Designing a minibinder against a DUF1127 domain-containing protein from Rhodobacterales

The starting design is a 93-residue minibinder that lays the face of a β-sheet across a mostly helical site on this target. The structures are models, and every effect on binding is a prediction drawn from them rather than a measurement.

Target sequence: MAFLTQTQSKPSLLNILADKIDGLKKSYAQYRVYTRTVAELAELSNRDLSDLGIGRGQIRAIAHEAAYGA

Starting design: SLYKKFSEKIIKELKKEFGKKILEASVSSNTIEFKLKSGNILYFYLREKKGGEIRVIHVARTKSGKYLVQINYFHKDDLEKILESIKEFVKAQ

Computed backbone of the complex, before any changes:
Amino acid sequence: MAFLTQTQSKPSLLNILADKIDGLKKSYAQYRVYTRTVAELAELSNRDLSDLGIGRGQIRAIAHEAAYGA
Amino acid sequence: SLYKKFSEKIIKELKKEFGKKILEASVSSNTIEFKLKSGNILYFYLREKKGGEIRVIHVARTKSGKYLVQINYFHKDDLEKILESIKEFVKAQ
Repeated sequence: MAFLTQTQSKPSLLNILADKIDGLKKSYAQYRVYTRTVAELAELSNRDLSDLGIGRGQIRAIAHEAAYGA
Repeated sequence: SLYKKFSEKIIKELKKEFGKKILEASVSSNTIEFKLKSGNILYFYLREKKGGEIRVIHVARTKSGKYLVQINYFHKDDLEKILESIKEFVKAQ
């Protein structure tokens, strides 16, 4: 036990910053998916939405699930 | 029309590759529907946008009622890329 010197990797400031930037990129990408999905479904006619099995009142819920997974 | 040409090709290729997965297929004016043996229903909406792009909306409605939606744009000359996108979506279902 004492001979296995485990130096736990200390996260560098650069690694912490990179992780936060990646988190912001993911959040922005998800937001873009949400807003785009709302816009694209909202411009469809009622017939086109019905053909997709979607009610117009469901658009935001469906877009949120597409972007964020629920 | 471009939609009619694409829809015929798409249905033919999906039945060829995923035929055992598919219970039935139907076509409306802008939408192709596939009912799968899993109980999932897939919809593919294809519409040409100004500027020569094809918008493809992929929808899966799961047996539990959950929706998955994917929206991609392709150049109208890229039927093979459109088909590949649709095939990848079907594989995931």

The binder's third strand, through Y43, Y45, R47 and K49, meets the target from E43 to L52. On the fourth strand, R55 pairs with the target's E40 and E43, and I57 rests against its L44. The fifth strand, from K66 to Y73, reaches the target's T37, E40, G53, I54, I62 and E65.

1. What follows from changing Q to H at position 93? This glutamine ends the binder chain and has no lasting contact with the target. The change is predicted to be harmless but brings no gain. Histidine also stays clear of the target, and the starting design is kept.

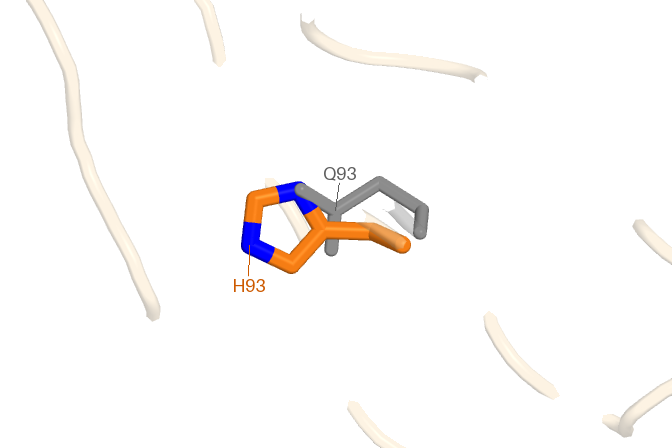
Q to H at position 93, with no target residue near enough to draw; close-ups show the old side chain in gray, the new in orange and target residues in blue. Only one of the repeated predictions is pictured each time, with dashes for its possible hydrogen bonds; only those that persist from model to model count as bonds in the text.

2. How does the binder fare with Y to A at position 67 and I to A at position 71? On the fifth strand, Y67 lies against the target's G53, I54 and I62 and hydrogen-bonds to the G53 backbone, while I71 covers its T37 and E40. The pair is predicted to be very harmful and is dropped. A67 reaches only I62, and A71 just grazes E40. New contacts from the binder's V59 and R61 apparently cannot make up for the lost bulk, though the two changes cannot be judged separately.

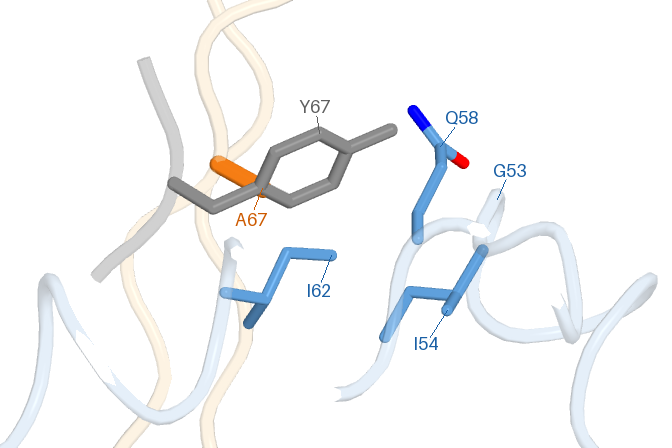
Y to A at position 67, with target residues G53, I54, Q58 and I62.

3. What does Y to R at position 43 do? This third-strand tyrosine rests against the target's D51 and L52. The change is predicted to be helpful, and this candidate becomes the best design so far. Arginine still touches L52 and adds hydrogen bonds to the backbone of D51 and L52. These residues end a helix, where exposed carbonyl oxygens suit a positive hydrogen-bond donor, which probably explains the gain. The binder's N30 also bonds to the target's D48, and V59 meets L52.

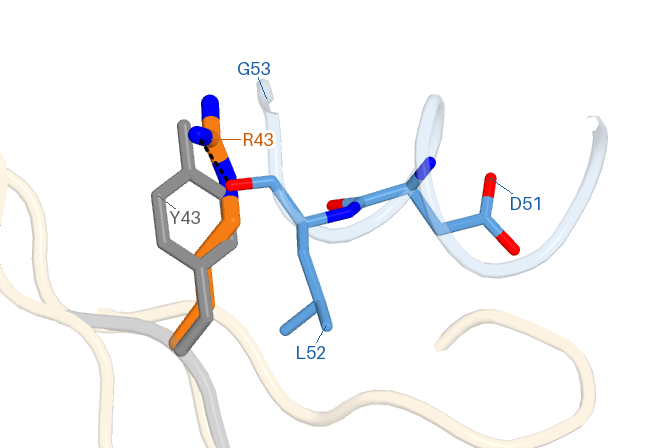
Y to R at position 43, with target residues D51, L52 and G53.

4. What comes of Y to D at position 45 together with R to W at position 55? Y45 touches the target's L44, D48 and L52 and hydrogen-bonds to D48, while R55 forms salt bridges with its E40 and E43. This candidate is predicted to be very harmful, so neither change stays. D45 puts a negative charge beside D48, and W55 touches E40 and L44 but cannot form salt bridges. The binder's S28 and N30 lose their hydrogen bonds too. Both changes plausibly clash with the acidic character of this surface.

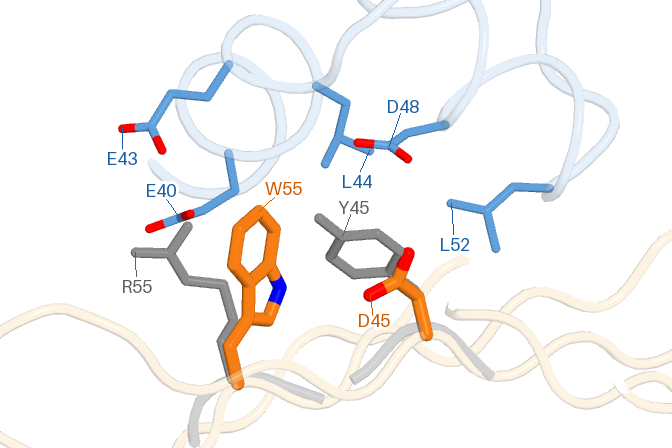
Y to D at position 45 and R to W at position 55, with target residues E40, E43, L44, D48 and L52.

5. Suppose the changes are S to N at position 28, R to L at position 43 and V to S at position 69: what happens? The loop residue S28 hydrogen-bonds to the target's D51, R43 holds the backbone of D51 and L52, and V69 touches its I62. The prediction is that the set is very harmful, and it is discarded. The model finds no reliable placement for the binder, so new contacts cannot be read. Leucine's inability to donate side-chain hydrogen bonds and serine's poor match to I62 are both possible causes.

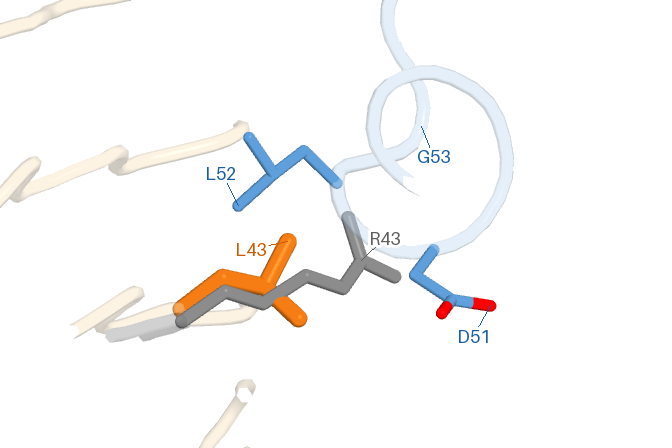
R to L at position 43, with target residues D51, L52 and G53.

6. What is the effect of K to P at position 63? The lysine sits in a binder loop with no regular partner on the target. Proline is predicted to be harmless, with no advantage, and is not adopted. It makes no contact either, and the loop seems to tolerate its stiffer backbone.

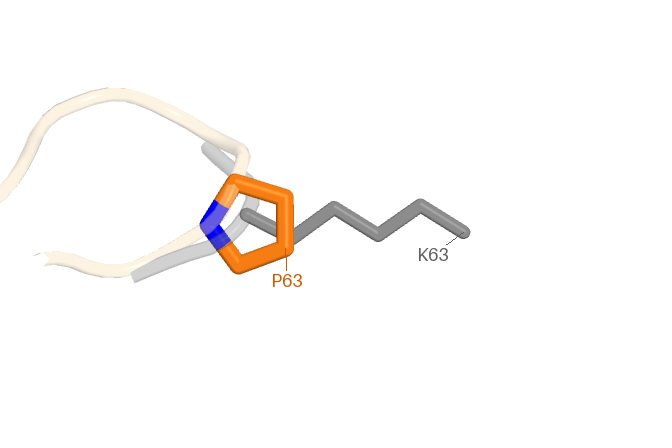
K to P at position 63, with no target residue near enough to draw.

7. Where does E to K at position 8 leave the design? E8 belongs to the binder's first helix and does not engage the target. Reversing its charge is predicted to be harmless, and the best design so far stands. K8 also stays off the interface, so its charge probably matters little. The binder's Y73 loses touch with the target's R36 at no evident cost.

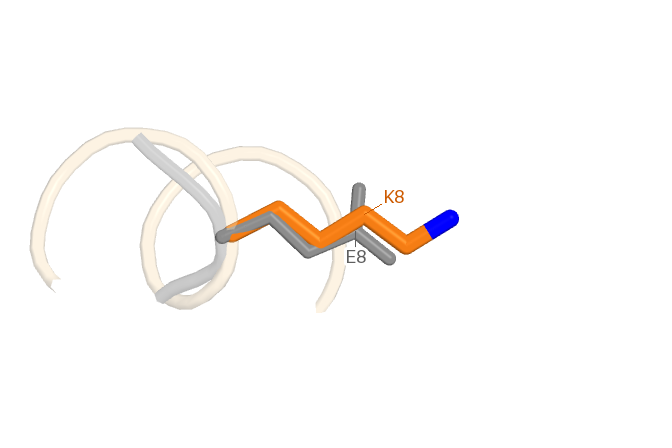
E to K at position 8, with no target residue near enough to draw.

8. How do R to T at position 43, Y to F at position 73 and E to K at position 84 work out? R43 bonds to the target's D51 and L52 backbone, Y73 touches its R36 and hydrogen-bonds to E40, and E84 lies off the interface in the second helix. Together they are predicted to be harmful and are set aside. T43 still touches L52 but loses the backbone bonds, F73 keeps its neighbors but not its hydrogen bond, and K84 meets nothing. Given candidate 3, losing arginine is the likeliest cause, though it is not isolated.

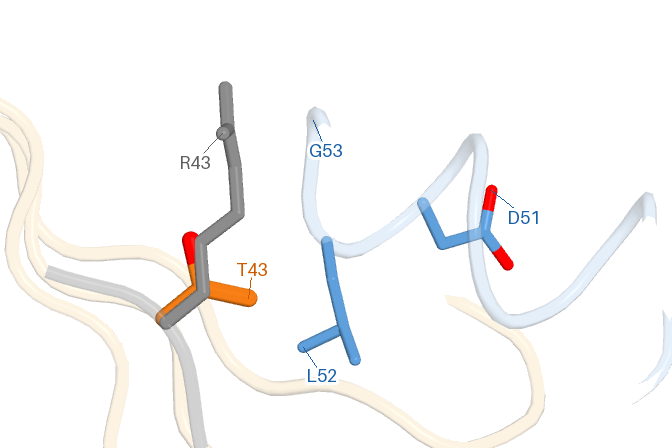
R to T at position 43, with target residues D51, L52 and G53.

9. What follows from N to K at position 30? This loop asparagine hydrogen-bonds to the target's D48. The change is predicted to be harmless without improving anything, so it is not taken up. Lysine forms a salt bridge with D48, but the binder's S28 and T31 let go of the target's D51. The gain and the losses may simply cancel.

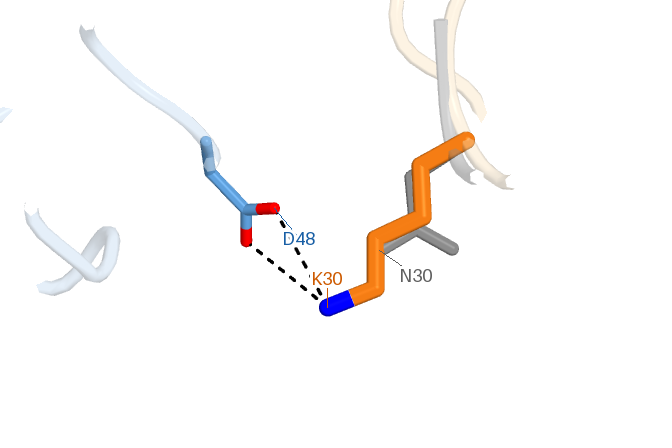
N to K at position 30, with target residue D48.

10. How does the binder fare with R to E at position 47, Y to I at position 67 and Y to F at position 73? R47, paired with the target's D48 at the start, now has no lasting partner. Y67 meets the target's G53, I54 and I62, and Y73 meets its R36 and E40. The combination is predicted to be helpful, and all three changes are carried forward. E47 makes no contact, I67 touches only I62, and F73 only E40. The binder's L68 gains the target's E65 and I71 gains L41, while S28, N30 and T31 lose their contacts. The fifth strand may sit better, but the contacts do not clearly explain the gain or single out one change.

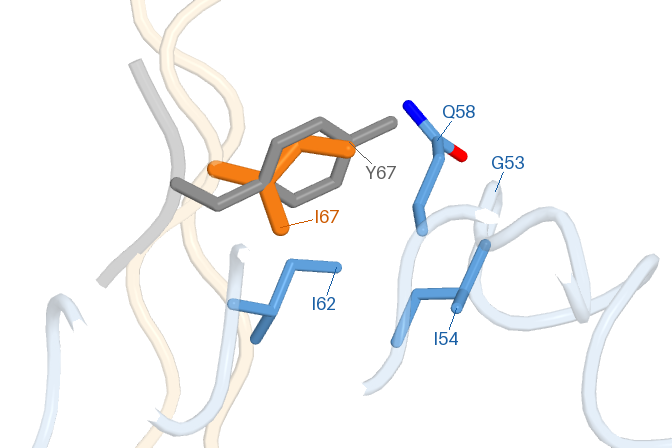
Y to I at position 67, with target residues G53, I54, Q58 and I62.

11. What comes of R to Y at position 55 with I to R at position 57? On the fourth strand, R55 pairs with the target's E40 and E43, and I57 nestles against its L41 and L44. These changes are predicted to be very harmful and are abandoned. No dependable bound arrangement emerges. Removing a charge from beside the glutamates and placing one against the leucines probably mismatches both patches.

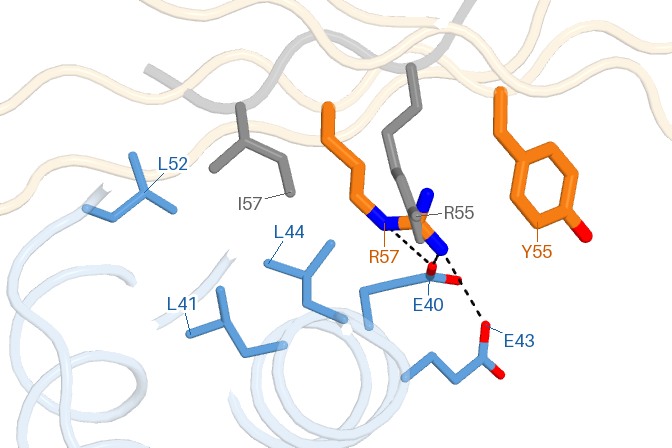
I to R at position 57 and R to Y at position 55, with target residues E40, L41, E43, L44 and L52.

12. What happens with I to A at position 57, R to H at position 61 and K to E at position 66? I57 touches the target's L41 and L44, R61 only brushes its G53, and K66 forms a salt bridge with its E65. The candidate is predicted to be harmful and is not kept. A57 and E66 both lose the target, while H61 touches G53 and hydrogen-bonds to the L52 backbone, and V59 gains I54. The lost hydrophobic contact and salt bridge likely outweigh these additions.

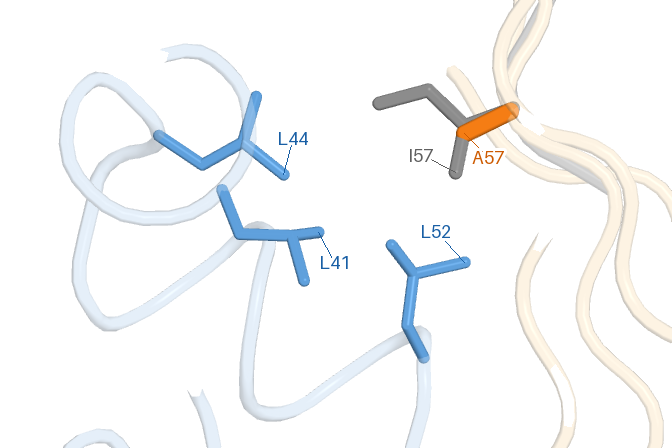
I to A at position 57, with target residues L41, L44 and L52.

13. Where do N to K at position 30 and Y to H at position 45 leave the design? N30 currently has no regular contact, while Y45 touches the target's L44 and L52 and hydrogen-bonds to its D48. The pair is predicted to be helpful and joins the best design so far. K30 forms a salt bridge with D48. The smaller H45 stays against D48 and L52 but gives up L44 and the hydrogen bond, and the binder's E47 now lies near the like-charged D48. Lysine alone made no difference in candidate 9, so the benefit may come from histidine, from the pairing, or from lysine now replacing an idle asparagine.

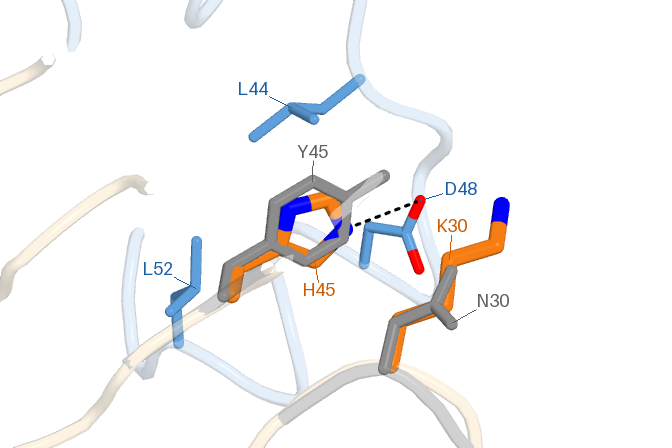
Y to H at position 45 and N to K at position 30, with target residues L44, D48 and L52.

14. What does V to A at position 90 do? The valine is in the binder's second helix, out of contact with the target. The change is predicted to be harmless, though no improvement, and valine stays. Alanine is likewise off the interface, which probably explains the indifference.

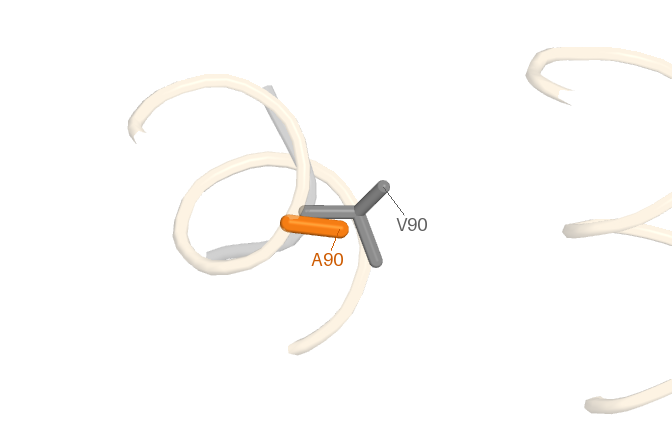
V to A at position 90, with no target residue near enough to draw.

15. How do E to M at position 47, I to D at position 57 and I to L at position 67 work out? E47 sits near the target's negative E43 and D48, I57 touches its L41 and L44, and I67 touches its I62. The set is predicted to be harmful and is left behind. M47 removes the like-charge pairing and L67 adds contact with I54, but D57 only skims L44 and L52. The binder's R43, I71 and F73 each lose a contact, although R55 gains some. A charge facing the leucines is the likeliest culprit, consistent with candidate 11.

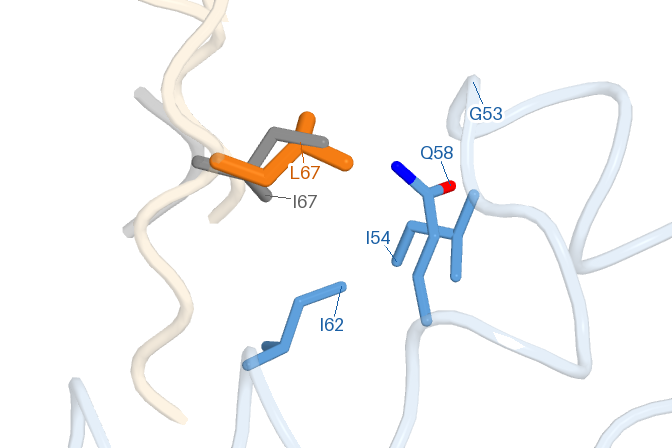
I to L at position 67, with target residues G53, I54, Q58 and I62.

16. What is the effect of Y to F at position 3, S to K at position 26 and V to A at position 90? These residues lie in the binder's first helix, first strand and second helix, and none engages the target. The changes are predicted to be harmless but offer no gain, so none is retained. The replacements also stay off the interface, presumably leaving it much as it was.

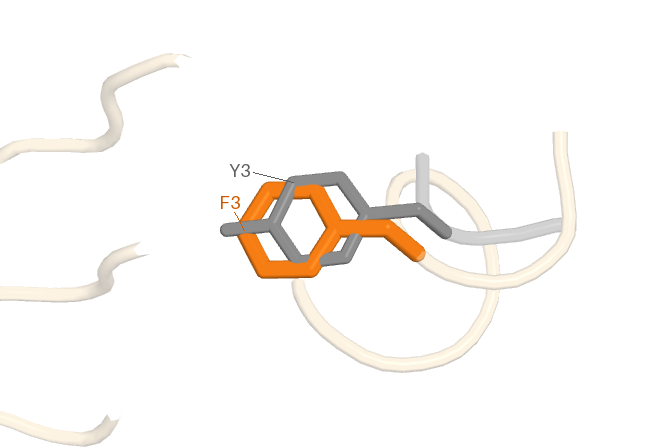
Y to F at position 3, with no target residue near enough to draw.

The best design overall is candidate 13, which differs from the start by K30, R43, H45, E47, I67 and F73. It is predicted to be far better than the starting design, and its interface is modeled with confidence.

Final design: SLYKKFSEKIIKELKKEFGKKILEASVSSKTIEFKLKSGNILRFHLEEKKGGEIRVIHVARTKSGKILVQINFFHKDDLEKILESIKEFVKAQ

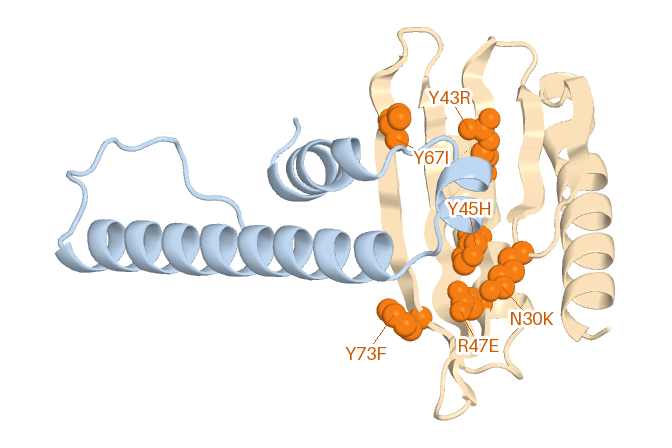
The whole final complex, with the target in pale blue, the binder in pale orange and the side chains that differ from the start as orange spheres.

Against this target, the predictions favor a sheet with hydrophobic side chains in the middle and positive ones facing the acidic residues around them. The clearest single preference is arginine at binder position 43, bonding to the target's D51 and L52 backbone. The binder's R55 pairs with the target's E40 and E43, K49 with E43, K66 with E65 and K30 with D48, while a ring at position 45, histidine in the final design, covers D48 and L52.

For the hydrophobic contacts, the predictions favor binder I57 against the target's L41 and L44, V59 against L52, I67 and V69 against I62, and I71 against T37, E40 and L41. The tyrosine hydrogen bonds at binder positions 45, 67 and 73 appear dispensable.

The models argue against a charged or tiny residue at binder position 57, aspartate at 45, replacing R43 or R55, and cutting both 67 and 71 to alanine, although these warnings come from combined changes. Like charges are not always ruinous, since the final design tolerates E47 near the target's E43 and D48. Changes made only away from the interface bring no predicted benefit.